Editing a minibinder against immunity protein 50

The target is immunity protein 50 of a polymorphic toxin system from Actinomycetes, or possibly one domain of it.

Target sequence: MRYVDLDATIGEITGVISPTGYLNRLPSFVEHLPDGARAFATDAEHYDFYGKRCVKDLTLEVVRFGEPNSGEIELRFRHNCWKHEEDLHIRYMGVSGFDVDAPGGPDWRNLADVILDEVLPNETGCTHEIAFRPGTLTVTCRDLTATWVEADCPEKPRPS

Starting binder: MYSIEELEKKIQEKAEEFAKKHSRYIKELSAFIEYDEESGEPVIRINMKRRKSPYSDRPSEEISKKFKAPDDPTEEAIEQLEEVLQFTIA

A model of the two together, with the target as the first chain:
Amino acid sequence: MRYVDLDATIGEITGVISPTGYLNRLPSFVEHLPDGARAFATDAEHYDFYGKRCVKDLTLEVVRFGEPNSGEIELRFRHNCWKHEEDLHIRYMGVSGFDVDAPGGPDWRNLADVILDEVLPNETGCTHEIAFRPGTLTVTCRDLTATWVEADCPEKPRPS
Amino acid sequence: MYSIEELEKKIQEKAEEFAKKHSRYIKELSAFIEYDEESGEPVIRINMKRRKSPYSDRPSEEISKKFKAPDDPTEEAIEQLEEVLQFTIA
């Protein structure tokens, strides 16, 4: 993370996951973000840790690779009923990088709960860095589209 | 600048406002000034009772945190309270 601080201090409280540095910088580069990435990064709930559409505490459930040479990847995140009412689907387009850095090797199946994320512009589009408890996943792409999809809570009792 | 009494009133108002904004999950929230027994220094105490999940029958969670009040009671203390509530308890 460049501006998101995963180990901040507020007063005497250490180890804070703080998006404040990123939010302070976002106005300076928001116009350089591609449209989908911009909409996602500037959503008012994105960094509201109590918000229904905050990425924190989602669980990575599916990675879907598009056809060879399509440059498309889709990530699907399952909500855990804490504050969310929707799953998050992110479709990346024009993908030129997909990096997983996790203990025990680059296996995205061992990533689980999202700690936080950071979207930054680059010359050809953007990067999306997602921090998880055991590691990170970084996508380099032309743009992304984030869609929230209503889904039953995994803990919700089934109707009988 | 606030006196300690004014600061306590302001942090209580901020906590009430925060609890109303997030009433979906926050059942009770209080913030007040207490003095550390060993150092005698003022600290801001936060006590929260919240839902664990909207679908869980489990009891509410009780959370207590404290952090040092600023030496000079200012608007910065109110901002720190909001950051603590937003980023350290959720």

All structures and binding outcomes here are computed predictions, and none comes from an assay.

The first variant combines R50K and F87Y. The binder's R50, on its second strand, grazes target W82, while F87, on its second helix, rests against target P19 and F49. Computed binding goes down sharply. The variant cannot be placed reliably on the target, so contacts offer no explanation, and the starting design remains the template.

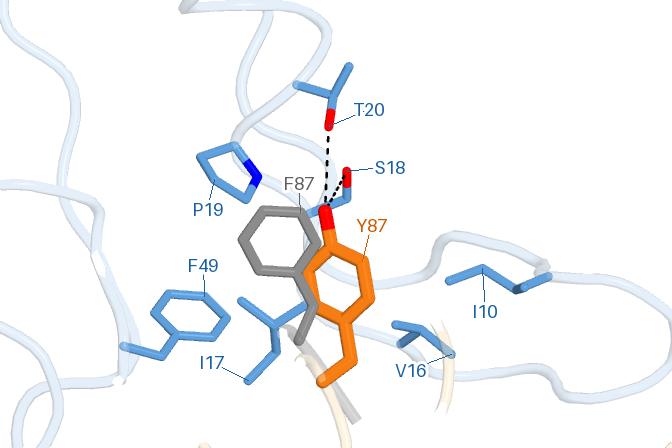
F87Y near target P19 and F49, with the old side chain gray, the new one orange and target residues blue. In every panel, a dashed line is a polar contact in that particular model; some don't hold up in repeat predictions, and the text doesn't count them.

The next variant repeats those edits and adds Y25I, in the first helix, where the tyrosine lies against target W82 and K83. Again computed binding goes far down, with no dependable placement. The shared edits fall under suspicion, but neither has been tested alone.

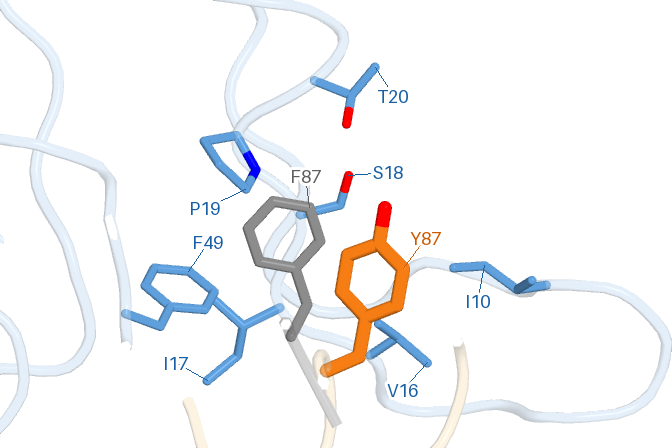
F87Y with target V16, P19, T20 and F49.

K52A and K68E replace a loop lysine that brushes target W82 and a strand lysine that brushes target E12. Computed binding goes down, and the binder's placement is uncertain. Losing positive charge could be unfavorable, especially beside the acidic E12, though the edits cannot be separated.

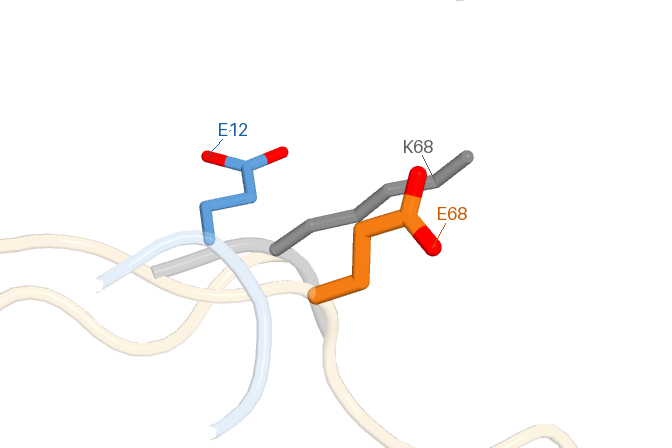
K68E beside target E12.

R50H changes only the arginine that grazes target W82. Computed binding goes up, and this variant becomes the template. The histidine makes no consistent target contact, but binder R24 now leans on target E85, and binder A90 gains a backbone hydrogen bond to target K56. The benefit may be indirect, with a shorter, mostly neutral side chain letting the surrounding interface settle.

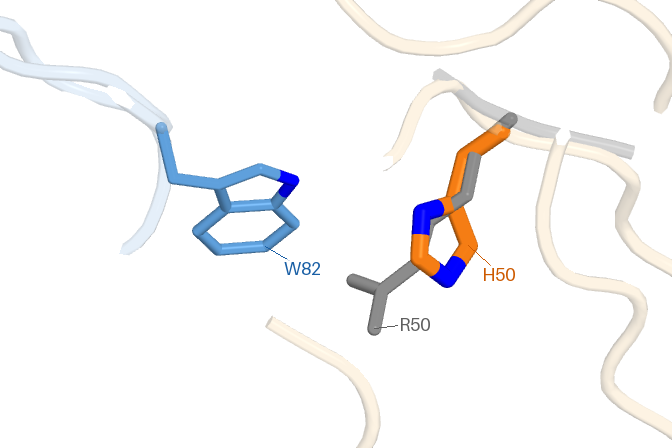
R50H near target W82.

R24Q replaces a first-helix arginine that forms a salt bridge with target E85, hydrogen-bonds to the backbone of target K83 and lies against target K52, despite their like charges. Computed binding goes down, and no trustworthy complex emerges. Glutamine is polar, but probably lacks the reach and charge to maintain these interactions.

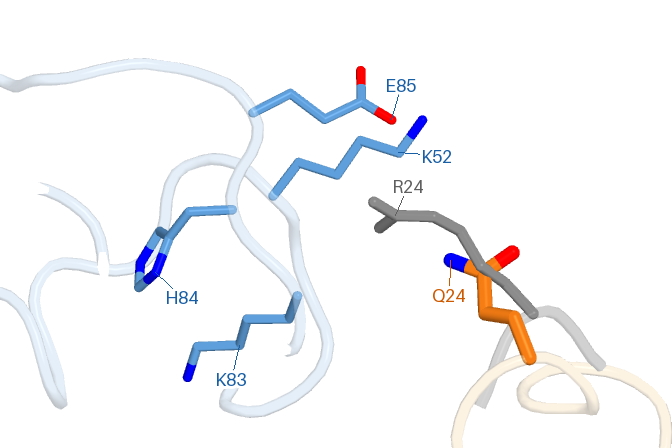
R24Q among target K52, K83 and E85.

Y25I and F87Y now return on the H50 template. Y25 contacts target W82 and K83 and hydrogen-bonds to the latter's backbone, while F87 sits against target P19 and F49. This time computed binding goes up, and both edits are carried forward. Y87 keeps the same partners, and the compact, nonpolar I25 touches target Y50 as well as W82 and K83. Binder R24 gives up its E85 salt bridge and gains a hydrogen bond to the backbone of target Y50, while binder R51 gains one to that of target W82. This design differs from the second variant only in having histidine at position 50, which points to lysine there as the earlier problem.

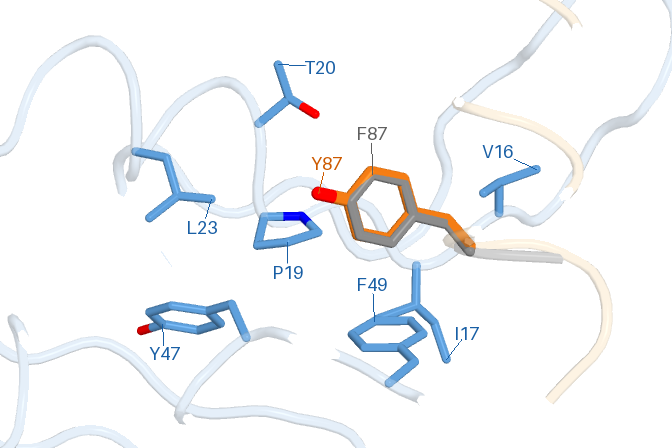
F87Y with target P19, L23, Y47 and F49.

I26F and S53H alter two loop residues: I26 touches target Y50, and S53 hydrogen-bonds to target E155. Computed binding goes down steeply. F26 still meets Y50, while H53 trades E155 for contacts with target C81 and W82, including a hydrogen bond to the C81 backbone. Binder R51 and A90 lose their interactions with W82, suggesting that the added bulk displaces useful contacts, though either edit could be responsible.

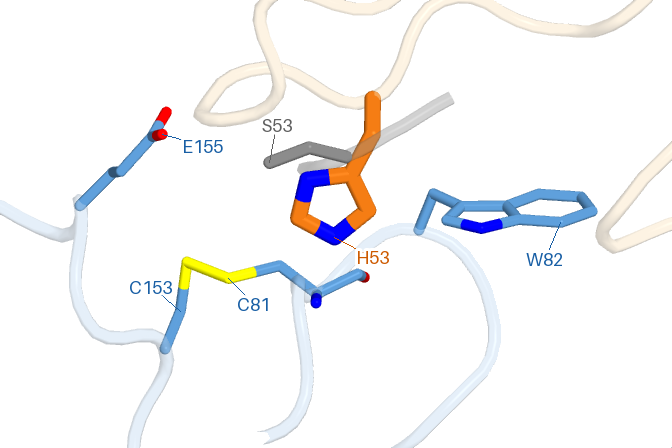
S53H among target C81, W82 and E155.

R24V replaces the arginine that now hydrogen-bonds to the backbones of target Y50 and K83. Computed binding goes down by a wide margin, leaving no credible placement. Valine's side chain cannot donate hydrogen bonds and is less suited to a helix. Since the salt bridge is already gone, arginine seems to matter for more than that charge pair.

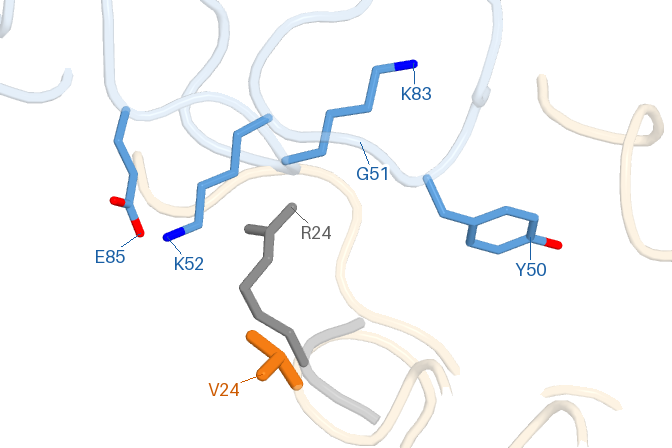
R24V, laid onto the template's pose, near target Y50, K52 and K83.

P54H and Q80L change a loop proline resting on target C81 and a second-helix glutamine at the edge of target I10 and G11. Computed binding stays about level, and the template is unchanged. L80 sits more firmly against I10 and G11, and binder Y87 also reaches I10, but H54 only skims C81 and binder K68 leaves target E12. These gains and losses may cancel.

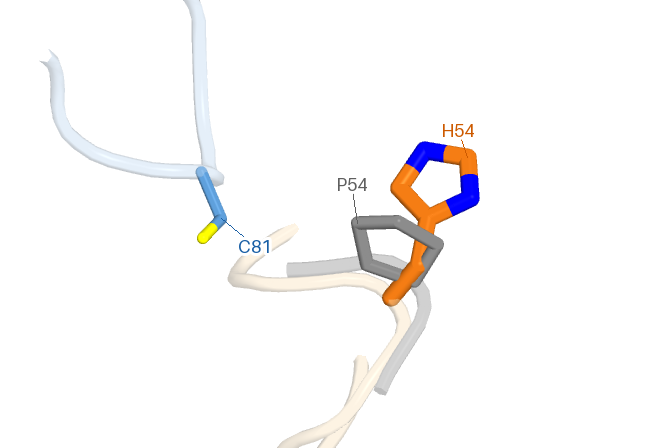
P54H beside target C81.

I26W and Y87M replace the isoleucine against target Y50 and the tyrosine against target P19 and F49. Computed binding goes far down, and the binder has no well-defined position. Tryptophan may be too bulky, or flexible methionine may be a poor substitute for a flat ring. Both variants that enlarge residue 26 fare badly, but each carries another edit.

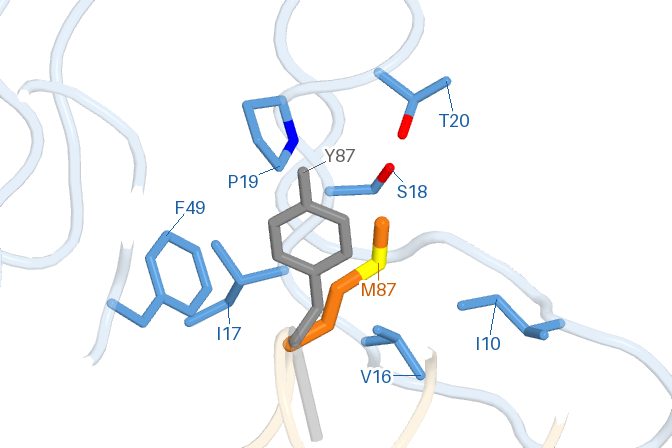
Y87M near target P19 and F49.

F18Y and R24E both fall in the first helix, where F18 touches target Y50 and R24 holds its two hydrogen bonds to the target backbone. The result is that computed binding goes down heavily. Y18 keeps its partner, but E24 has no lasting target contact. Binder Q86 and T88 also lose target D48 and V16, respectively, despite new contacts from binder V84 and I89. Glutamate cannot donate arginine's hydrogen bonds, making R24E the likelier cause in light of the other edits there.

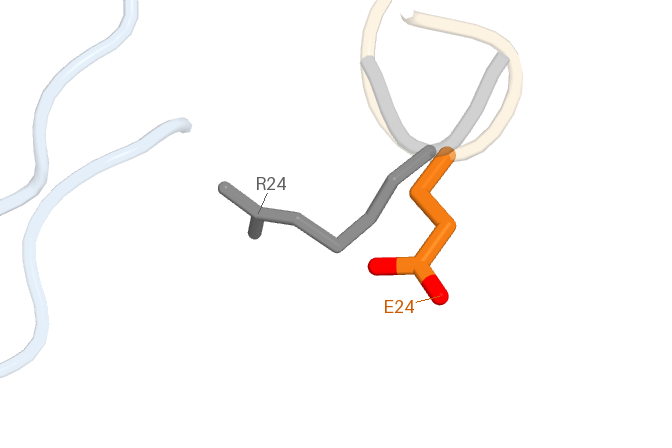
R24E, with the old binder laid onto the new pose and no target residue close enough to draw.

F18R, K65N and K68V come together. F18 lies against target Y50, while on the third strand K65 grazes target I13 and K68 contacts target E12. Computed binding goes down sharply, with no reliable complex to inspect. Replacing a nonpolar ring beside Y50 with a charged group is a plausible cost, but the lysine edits may also contribute.

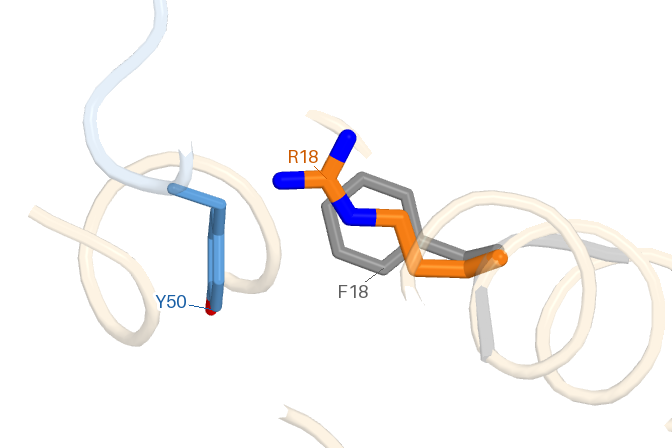
F18R, laid onto the template's pose, beside target Y50.

I89K and A90Q alter the binder's tail, where I89 brushes target Y50 and A90 nestles against target F49 and W82. Here too, computed binding goes far down. K89 reaches target I17, and Q90 makes only glancing contacts with target Y50, K56, D57 and R133. Binder R51 and T88 lose their holds on target W82 and V16, and new contacts, including a salt bridge from binder R58 to target E155, do not compensate. Longer, polar side chains probably suit this aromatic patch poorly.

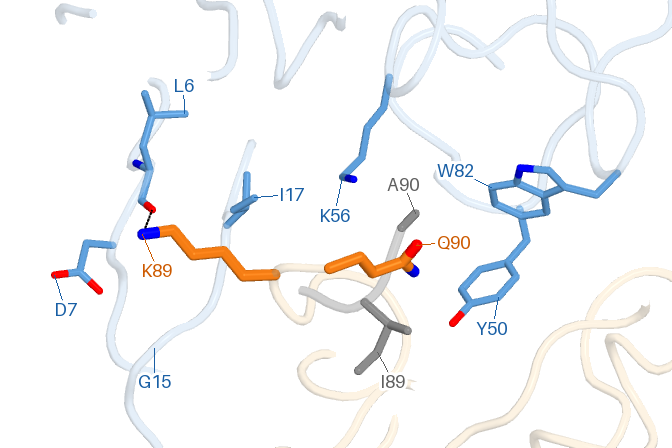
I89K and A90Q near target I17, Y50, K56 and W82, with the old binder laid onto the new pose.

Y87F removes the hydroxyl from the ring against target P19 and F49. Computed binding is essentially unchanged, and the template keeps tyrosine. F87 has the same partners, so the hydroxyl appears dispensable. This suggests that Y25I supplied most of the gain when it entered alongside F87Y.

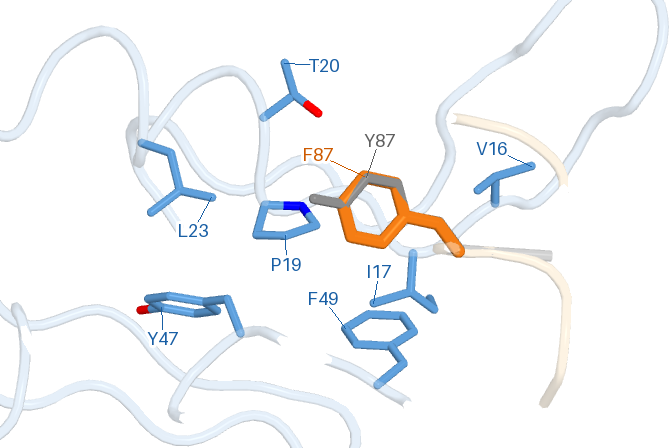
Y87F with target P19, Y47 and F49.

P59K, P73F and Q86R replace two loop prolines with no regular target contact and a second-helix glutamine that hydrogen-bonds to target D48. Computed binding goes up, and all three join the template. K59 and F73 make no consistent target contact either, and R86 loses the hydrogen bond and only skims target F49 and Y50. Elsewhere, binder S53 exchanges target E155 for W82, and binder Y55 gains target N80 and P154. That loop may be better seated, but the contacts do not show which edit helps.

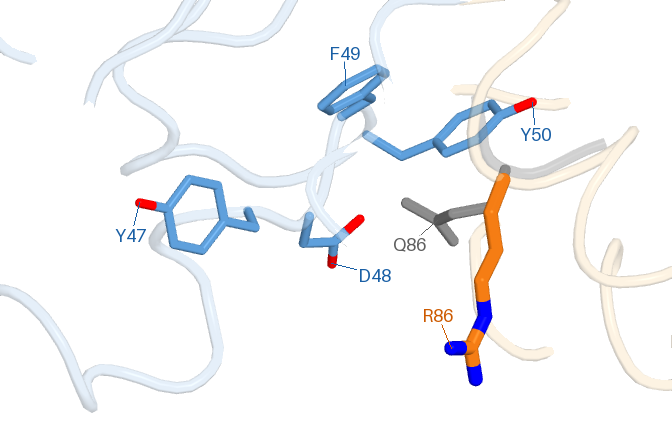
Q86R near target D48, F49 and Y50.

Y87Q replaces the ring resting on target P19 and F49 with a polar amide. Computed binding goes down drastically, and the binder cannot be placed with confidence. Since phenylalanine is tolerated, the likely loss is the broad ring surface covering these nonpolar partners.

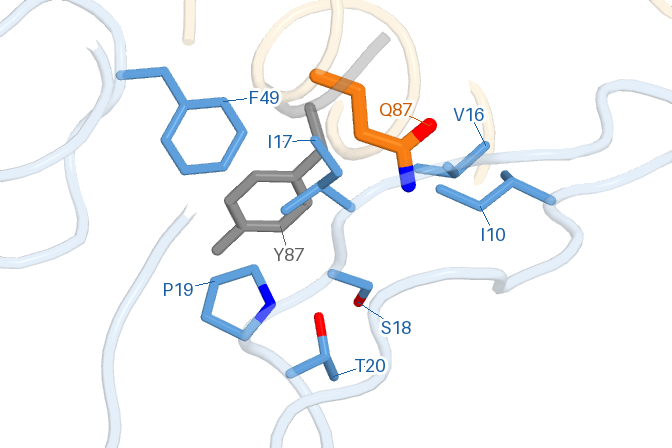
Y87Q, laid onto the template's pose, near target P19 and F49.

Y55W enlarges a loop residue that lies along target N80 and P154 through P157 and hydrogen-bonds to the backbone of target E155. Computed binding holds steady, so tyrosine stays. W55 touches the same residues without the hydrogen bond, and its larger ring may make up the difference.

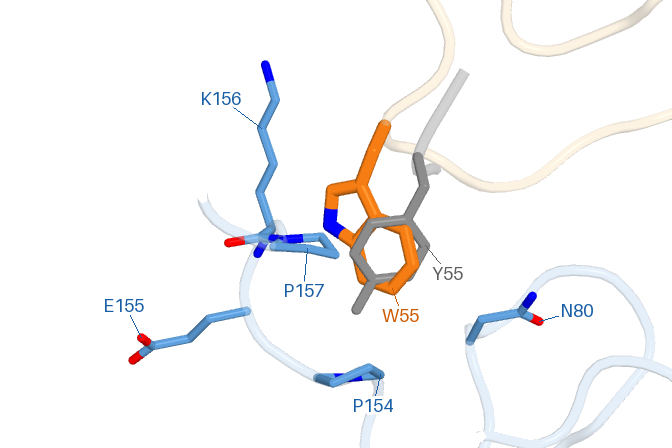
Y55W against target N80, P154, E155, K156 and P157.

The best design overall carries Y25I, R50H, P59K, P73F, Q86R and F87Y. Its computed binding is far above that of the starting design, and its interface is predicted with confidence.

Final binder: MYSIEELEKKIQEKAEEFAKKHSRIIKELSAFIEYDEESGEPVIRINMKHRKSPYSDRKSEEISKKFKAPDDFTEEAIEQLEEVLRYTIA

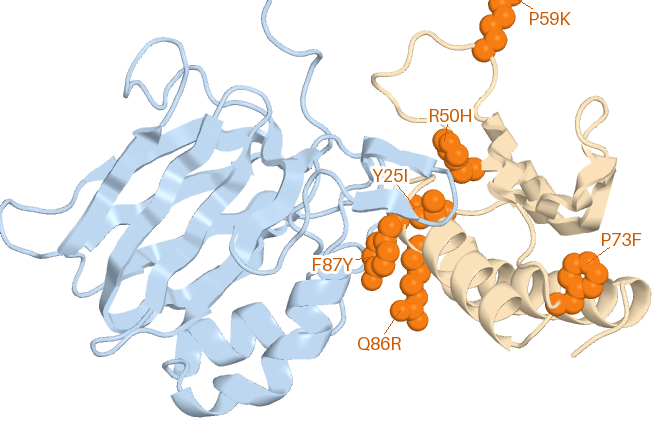
The final complex, with the target pale blue, the binder pale orange and the side chains that differ from the start as orange spheres.

The predictions favor a binder that surrounds target Y50 and covers W82. Binder F18, H22, I25, I26 and M48 gather around Y50, and the backbone of binder L85 hydrogen-bonds to it. Isoleucine is favored at position 25, where it spans Y50, W82 and K83. Position 24 favors arginine, whose long side chain reaches the target backbone. Position 87 favors phenylalanine or tyrosine against target P19 and F49, and position 55 accepts tyrosine or tryptophan along the target's C-terminal loop. Histidine is preferred at position 50, and binder V84 and T88 cover the nonpolar target residues I10, I13 and V16.

The predictions argue most clearly against replacing R24 with a shorter side chain, putting glutamine at 87 or using lysine at 50. With less certainty, because the edits came in groups, they also disfavor a charge at 18, extra bulk at 26 or 53, and long polar residues in place of I89 and A90.